The target is ribosomal RNA large subunit methyltransferase H from Zymomonas mobilis subsp. mobilis: MKIHIIARGRIGRSPEGELVERYMKRLSWPYRITELPDRASNAPLPPAPPHSITVAMDEKGKTWRSMEFAQKIGNWQDEGRSEIRFLIGAADGLREEERAAADMYFAFGAATWPHMLARAMLAEQLWRASAILSGHPYHREG

The starting antibody Fv, its heavy chain (HC) and light chain (LC) each numbered sequentially, is: VH: QVQLVQSGAEVKKPGSSVKVSCKASGGTLVDHPVHWVRQAPGQGLEWIGRILAAKDETNYNQKFKGRATITADKSTSTAYMELSSLRSEDTAVYYCARVLYSLLGTMAYWGQGTLVTVSS VL: QIQLTQSPSSLSASVGDRVTITCSASSSVKLFYWYQQKPGKAPKAWIYYASSLVSGVPSRFSGSGSGTDYTLTISSLQPEDFATYYCQQLSPGYVTFGGGTKVEIK

Structure prediction before any mutation:
Amino acid sequence: MKIHIIARGRIGRSPEGELVERYMKRLSWPYRITELPDRASNAPLPPAPPHSITVAMDEKGKTWRSMEFAQKIGNWQDEGRSEIRFLIGAADGLREEERAAADMYFAFGAATWPHMLARAMLAEQLWRASAILSGHPYHREG
Amino acid sequence: QVQLVQSGAEVKKPGSSVKVSCKASGGTLVDHPVHWVRQAPGQGLEWIGRILAAKDETNYNQKFKGRATITADKSTSTAYMELSSLRSEDTAVYYCARVLYSLLGTMAYWGQGTLVTVSS
Amino acid sequence: QIQLTQSPSSLSASVGDRVTITCSASSSVKLFYWYQQKPGKAPKAWIYYASSLVSGVPSRFSGSGSGTDYTLTISSLQPEDFATYYCQQLSPGYVTFGGGTKVEIK
């Protein structure tokens, strides 16, 4: 199973970008990050692979505790899903067609977060989920 | 539904080695941690180690460090546990077990067990 | 390493009895599991994450606890419940099992 973060905007060498890199390289899953141009572009989402799940990061989405998030990903692994896609919009949010393409919506609580910080928060939660699912919830090797 | 089938019972002399196999049918072992657990006659469960073949990651119970080697063949979905320098106290049923991620790493699928008898 | 101490090591009970098994960890754990094993059979996953029942486990079983102290309870013992029960913890890089509790019919 592969993790694919699809985000609008280039994060660069920002503090958020360093956090994303740090967490993502520690995942137990193969991963890919696709950065699309900001709102001024008509660049479409990459096509969804067969047997994939698309999760939109939306402030009105469902909120889960870290264990619930890990268990949701675990269900998708056990079902044999090929790829889990996480969509992060630009500063003004996701496009209507991007919301329509999603299988579900997820939020980091009720607060609104800057989209670059949200990307770093997603990476941390993915790392935490990978540690939980691999049987190492406090994995600090390395 | 995943089924784990282990190699047959073995009788070994002290000082020799044994290699037990565990093959999945109806699923795969590559993407899920596979544990090895033994049970001496009339005794409890003892963890030997685990492998996550997709990441080439292994962990061992310190008690078996230097004697146990856990490997996997990704192409055949088969895990192996080799125990060297056998002693009479290594007589046990050896199990492989695969986790379910939806059950937060619970050992959900177990092989039938392999009896290894070490006697002089 | 974290040691798990199960208590009692064995017990005898009658059908309909409430049975309680405890498991104490030498230090705090987060991922905690219970297994049932009948003679000549491989263990079966029974309870995960301290209190969640594996699918197909009867509702008369419950698990509780956090930190160092964990309990498995059978509210009304049935003939099919006599078995040995093992607790298990999961820590970074290692697993430990409790010594087991054999539940026998009086």

Nothing here is measured; all structures and outcomes are computed predictions.

## HC Ser102

Does mutating HC serine 102 to glutamate gain or lose affinity compared with the starting template?

Result: It loses a great deal of predicted affinity, and the template stays. Serine lies against target Asn75 and hydrogen-bonds to target Asp78, with backbone hydrogen bonds to target Gln71 and Asp78 as well. The mutant cannot be placed reliably, plausibly because glutamate crowds the site and repels the aspartate.

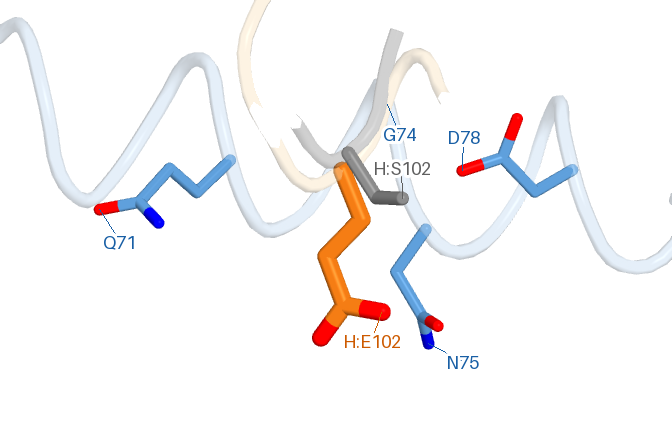
HC serine 102 to glutamate, with the old side chain gray, the new one orange, and target Gln71, Gly74, Asn75 and Asp78 blue. Only one of the repeated predictions is pictured each time, with dashes for its possible hydrogen bonds; only those that persist from model to model count as bonds in the text.

## HC Tyr101 and LC Tyr48

After mutating HC tyrosine 101 to histidine and LC tyrosine 48 to histidine, does binding go down?

Result: Yes, predicted binding goes down, so both tyrosines stay. HC Tyr101 rests on target Gly74, Gln77 and Leu133, while LC Tyr48 hydrogen-bonds to target Gln71. Smaller rings may not reach these partners, but the mutant's placement is uncertain and neither mutation can be blamed alone.

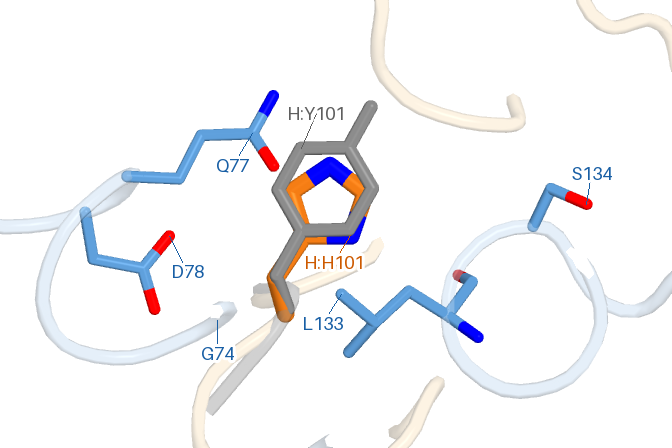
HC tyrosine 101 to histidine, with target Gly74, Gln77, Asp78 and Leu133.

## HC Leu100

Does binding get worse or better with HC leucine 100 to arginine?

Result: Worse, the prediction says, and leucine remains. This CDR-H3 residue touches target Asp78, so a positive charge might seem attractive. Yet no dependable complex emerges; perhaps a long, charged side chain disturbs the hydrogen bonds already surrounding the aspartate.

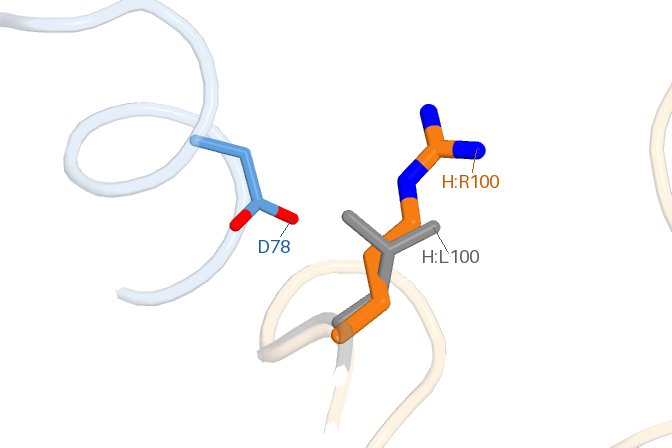
HC leucine 100 to arginine, with target Asp78.

## HC Tyr101

Does HC tyrosine 101 to arginine favor binding or disfavor it?

Result: It disfavors predicted binding, so tyrosine is kept. Arginine's contacts cannot be assigned with confidence. Its flexible, charged chain probably substitutes poorly for a broad ring over target Gly74, Gln77 and Leu133.

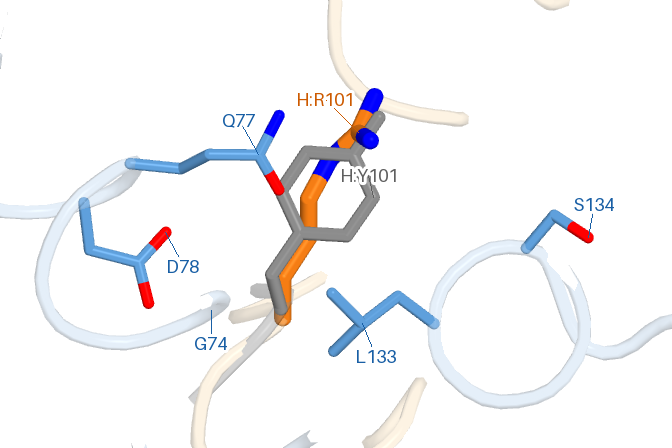
HC tyrosine 101 to arginine, with target Gly74, Gln77, Asp78 and Leu133.

## HC Gly105 and LC Leu90

Is affinity gained or lost with HC glycine 105 to phenylalanine plus LC leucine 90 to glycine?

Result: Predicted affinity falls sharply, and neither is kept. In the template, HC Gly105 has no persistent target contact, while LC Leu90 meets target Gly135. The mutant has no well-defined placement. Added bulk in CDR-H3, lost leucine packing, or both could be responsible.

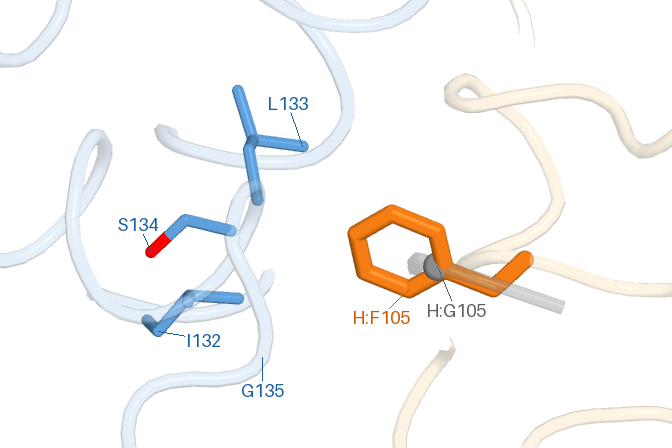
HC glycine 105 to phenylalanine, with target Ile132, Leu133, Ser134 and Gly135.

## LC Tyr48

After mutating LC tyrosine 48 to serine, does binding drop?

Result: Yes, modelled binding drops, and the template stands. This framework tyrosine hydrogen-bonds to target Gln71. Serine also carries a hydroxyl but is presumably too short to deliver it, although the mutant's geometry is uncertain.

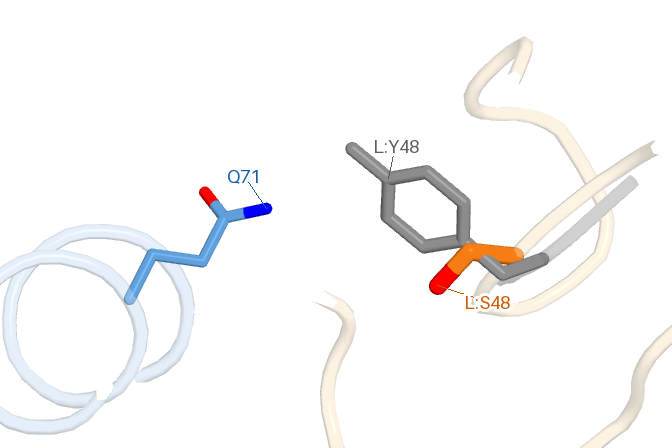
LC tyrosine 48 to serine, with target Gln71.

## HC Leu104

Is binding worse or better with HC leucine 104 to isoleucine?

Result: Most likely neither; predicted binding is about level, and leucine stays. Leucine leans on target Gln71. Isoleucine touches target Met67, Gln71 and Ile132 as the antibody shifts position, so wider contact need not bring an advantage.

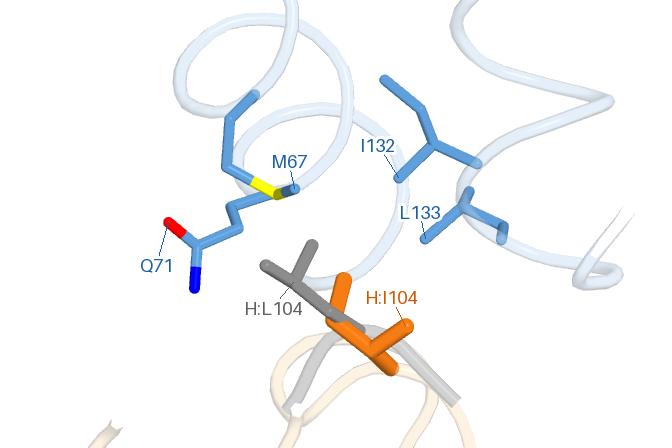
HC leucine 104 to isoleucine, with target Met67, Gln71, Ile132 and Leu133.

## HC Tyr101

Does HC tyrosine 101 to glycine favor binding or disfavor it?

Result: It disfavors binding in the prediction and is set aside. No clear bound arrangement emerges. Glycine could in principle keep the backbone hydrogen bond to target Asp78, but it removes the ring that covers target Gly74, Gln77 and Leu133, and may loosen the loop.

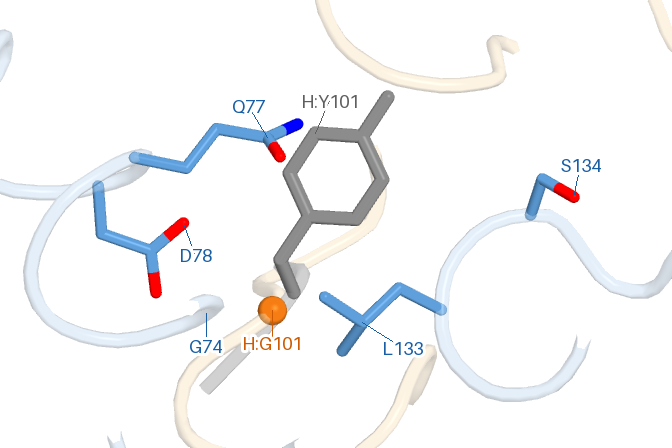
HC tyrosine 101 to glycine, with target Gly74, Gln77, Asp78 and Leu133.

## LC Lys30

Does mutating LC lysine 30 to phenylalanine gain or lose affinity?

Result: It gains predicted affinity, and this mutant becomes the template. The CDR-L1 lysine has no lasting target contact, whereas phenylalanine settles against target Met67, Ile132, His136, Pro137 and Tyr138. This largely nonpolar and aromatic patch probably suits a ring better than a charged chain.

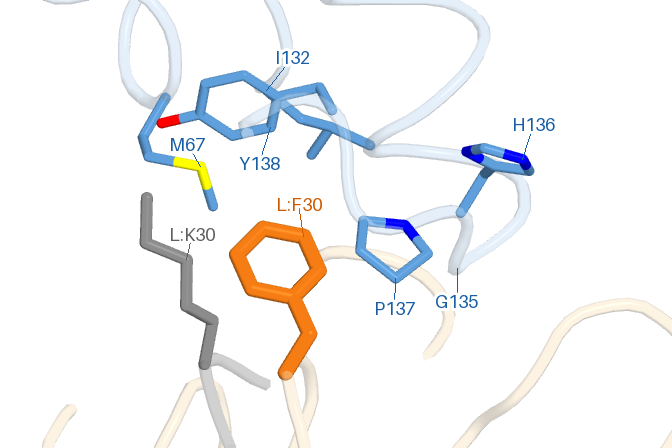
LC lysine 30 to phenylalanine, with target Met67, Ile132, His136, Pro137 and Tyr138.

## HC Leu52 and Tyr101

With HC leucine 52 to phenylalanine and HC tyrosine 101 to glycine, does binding go down?

Result: Yes, computed binding goes far down, and both are discarded. HC Leu52 has no regular target partner, and the mutant's contacts are unresolved. Removing the tyrosine ring is unfavorable alone in the earlier template and probably contributes here; the phenylalanine's share is unknown.

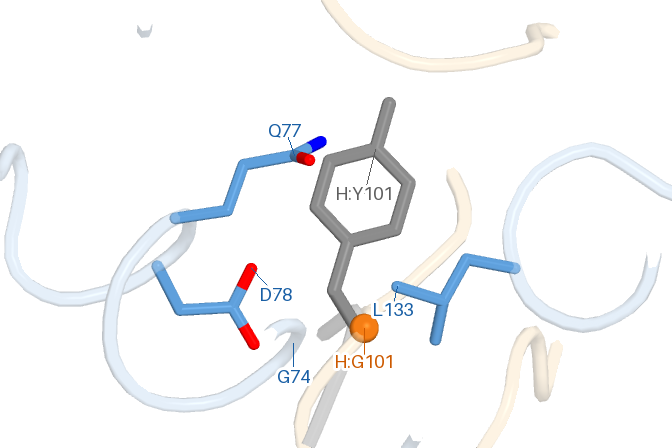
HC tyrosine 101 to glycine, with target Gly74, Gln77, Asp78 and Leu133.

## HC Leu100 and LC Tyr94

Does binding get worse or better with HC leucine 100 to lysine and LC tyrosine 94 to serine?

Result: Worse, as modelled, so the template holds. Lysine still touches target Asp78, and neither residue at LC 94 consistently reaches the target. The antibody shifts, however. HC Pro33, Ser102 and Leu104 gain packing against target Ser134, Asp78 and Ala70, respectively.

Meanwhile, hydrogen bonds from HC His32 to target Asp78 and from HC Lys55 to the target Ser28 backbone disappear, as does the contact of LC Pro92 with target His136. These losses may outweigh the gains, and either mutation could cause them.

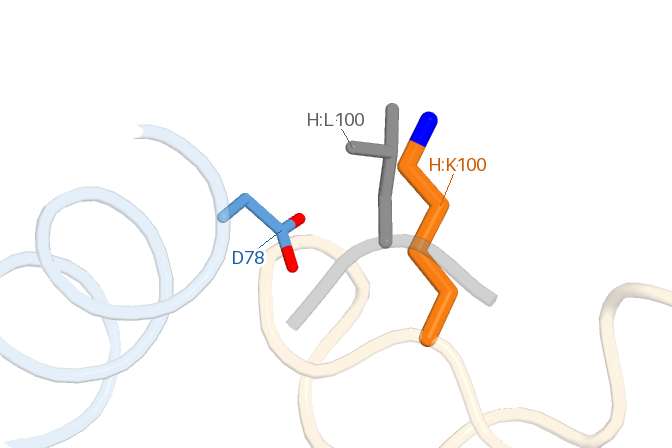
HC leucine 100 to lysine, with target Asp78.

## HC Tyr101 and Leu104

Does pairing HC tyrosine 101 to glutamate with HC leucine 104 to isoleucine favor binding or disfavor it?

Result: It strongly disfavors predicted binding, and neither carries forward. The mutant yields no trustworthy contacts. Isoleucine alone is roughly neutral in the earlier template, so suspicion falls on glutamate, which gives up the ring's packing and brings negative charge near target Asp78.

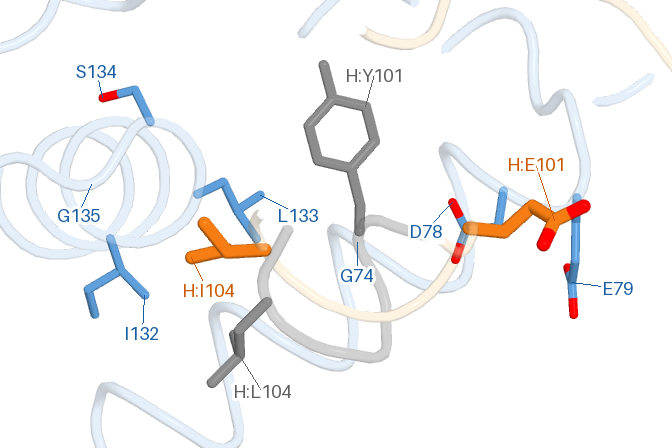
HC tyrosine 101 to glutamate and leucine 104 to isoleucine, overlaid on the template's pose, with target Gly74, Asp78, Glu79, Ile132 and Leu133.

## HC Leu104

Is affinity gained or lost with HC leucine 104 to serine?

Result: Much predicted affinity is lost, and leucine is retained. In this template it nestles against target Met67 and Gln71. The mutant's position is unclear, but since isoleucine is tolerated, the site seems to need nonpolar bulk that serine lacks.

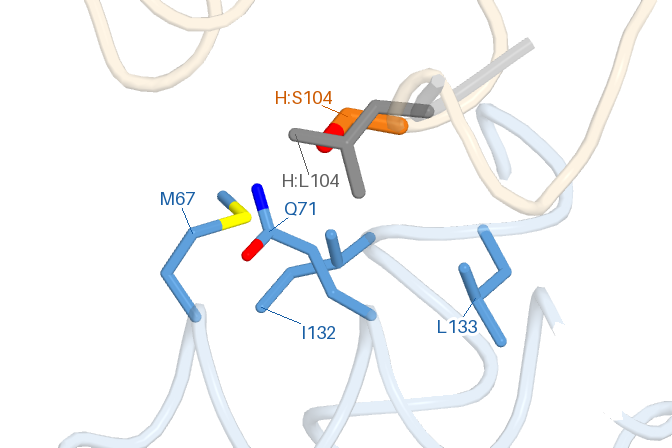
HC leucine 104 to serine, with target Met67, Gln71, Ile132 and Leu133.

## HC His32 and Pro33

After mutating HC histidine 32 to tyrosine and HC proline 33 to phenylalanine, does binding go down?

Result: No, predicted binding goes up instead, and both CDR-H1 mutations enter the template. Tyrosine preserves histidine's hydrogen bond to target Asp78 and adds another to the target Gln77 backbone. Phenylalanine rests on target Ser134, whereas proline has no stable contact.

Elsewhere, HC Asp31 gains a backbone hydrogen bond to target Gln77, HC Arg50 bonds to the target Ser134 backbone, and HC Lys55 moves its bond from the backbone of target Ser28 to that of Leu27. The larger rings may seat the heavy chain more snugly, though their contributions cannot be separated.

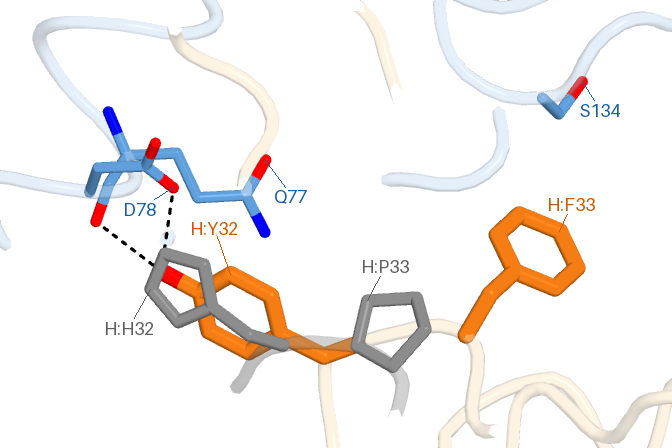
HC histidine 32 to tyrosine and proline 33 to phenylalanine, with target Gln77, Asp78 and Ser134.

## LC Pro92

Does binding get worse or better with LC proline 92 to serine?

Result: Better, by prediction, and serine joins the template. Proline lies against target His136 and Pro137; serine instead makes a backbone-to-backbone hydrogen bond with target Gly135, while LC Phe30 picks up contact with target His136 again. Unlike proline, serine has a backbone NH and more freedom, which may let CDR-L3 pair with the target loop.

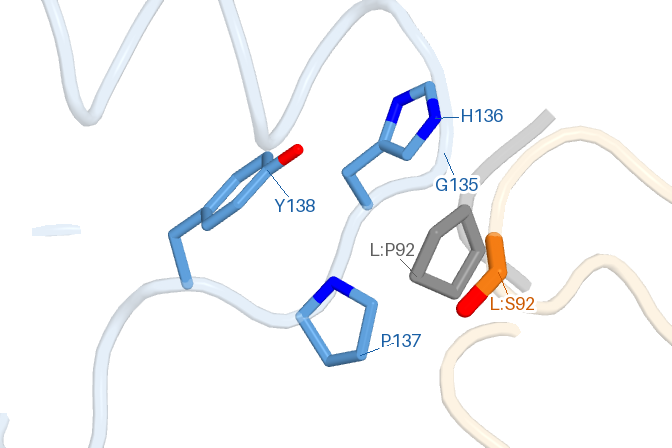
LC proline 92 to serine, with target Gly135, His136, Pro137 and Tyr138.

## What the target wants

The best design combines HC Tyr32 and Phe33 with LC Phe30 and Ser92, and is predicted to bind far better than the start, with a confidently modelled interface: VH: QVQLVQSGAEVKKPGSSVKVSCKASGGTLVDYFVHWVRQAPGQGLEWIGRILAAKDETNYNQKFKGRATITADKSTSTAYMELSSLRSEDTAVYYCARVLYSLLGTMAYWGQGTLVTVSS VL: QIQLTQSPSSLSASVGDRVTITCSASSSVFLFYWYQQKPGKAPKAWIYYASSLVSGVPSRFSGSGSGTDYTLTISSLQPEDFATYYCQQLSSGYVTFGGGTKVEIK

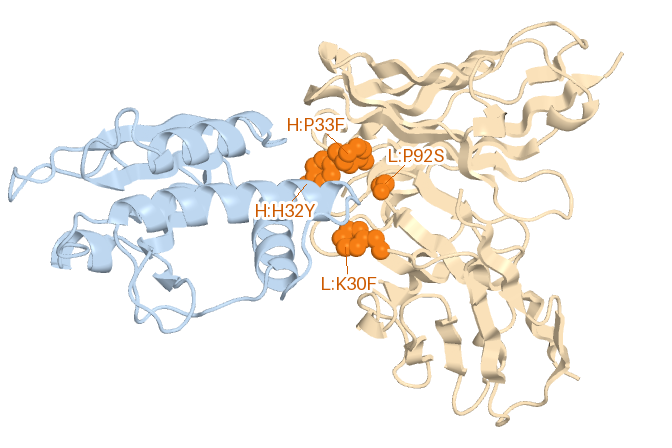
The final complex, with the target pale blue, the binder pale orange and side chains that differ from the start as orange spheres.

Against the target helix bearing Gln71 to Asp78, the predictions favor a CDR-H3 with leucine at HC 100, a tyrosine ring at 101, a small hydrogen-bonding serine at 102 and a branched nonpolar side chain at 104. Tyrosines at HC 32 and LC 48 supply hydrogen bonds to target Asp78 and Gln71, respectively.

Around target Ile132 to Pro137, they favor phenylalanine at LC 30 and a backbone free to hydrogen-bond at LC 92. HC Phe33 and LC Leu90 also pack here, although they, like HC Tyr32, are tested only in pairs.

The predictions discourage acidic side chains near target Asp78, long positive ones at HC 100 or 101, and trimming the side chains at HC 101, HC 104 or LC 48.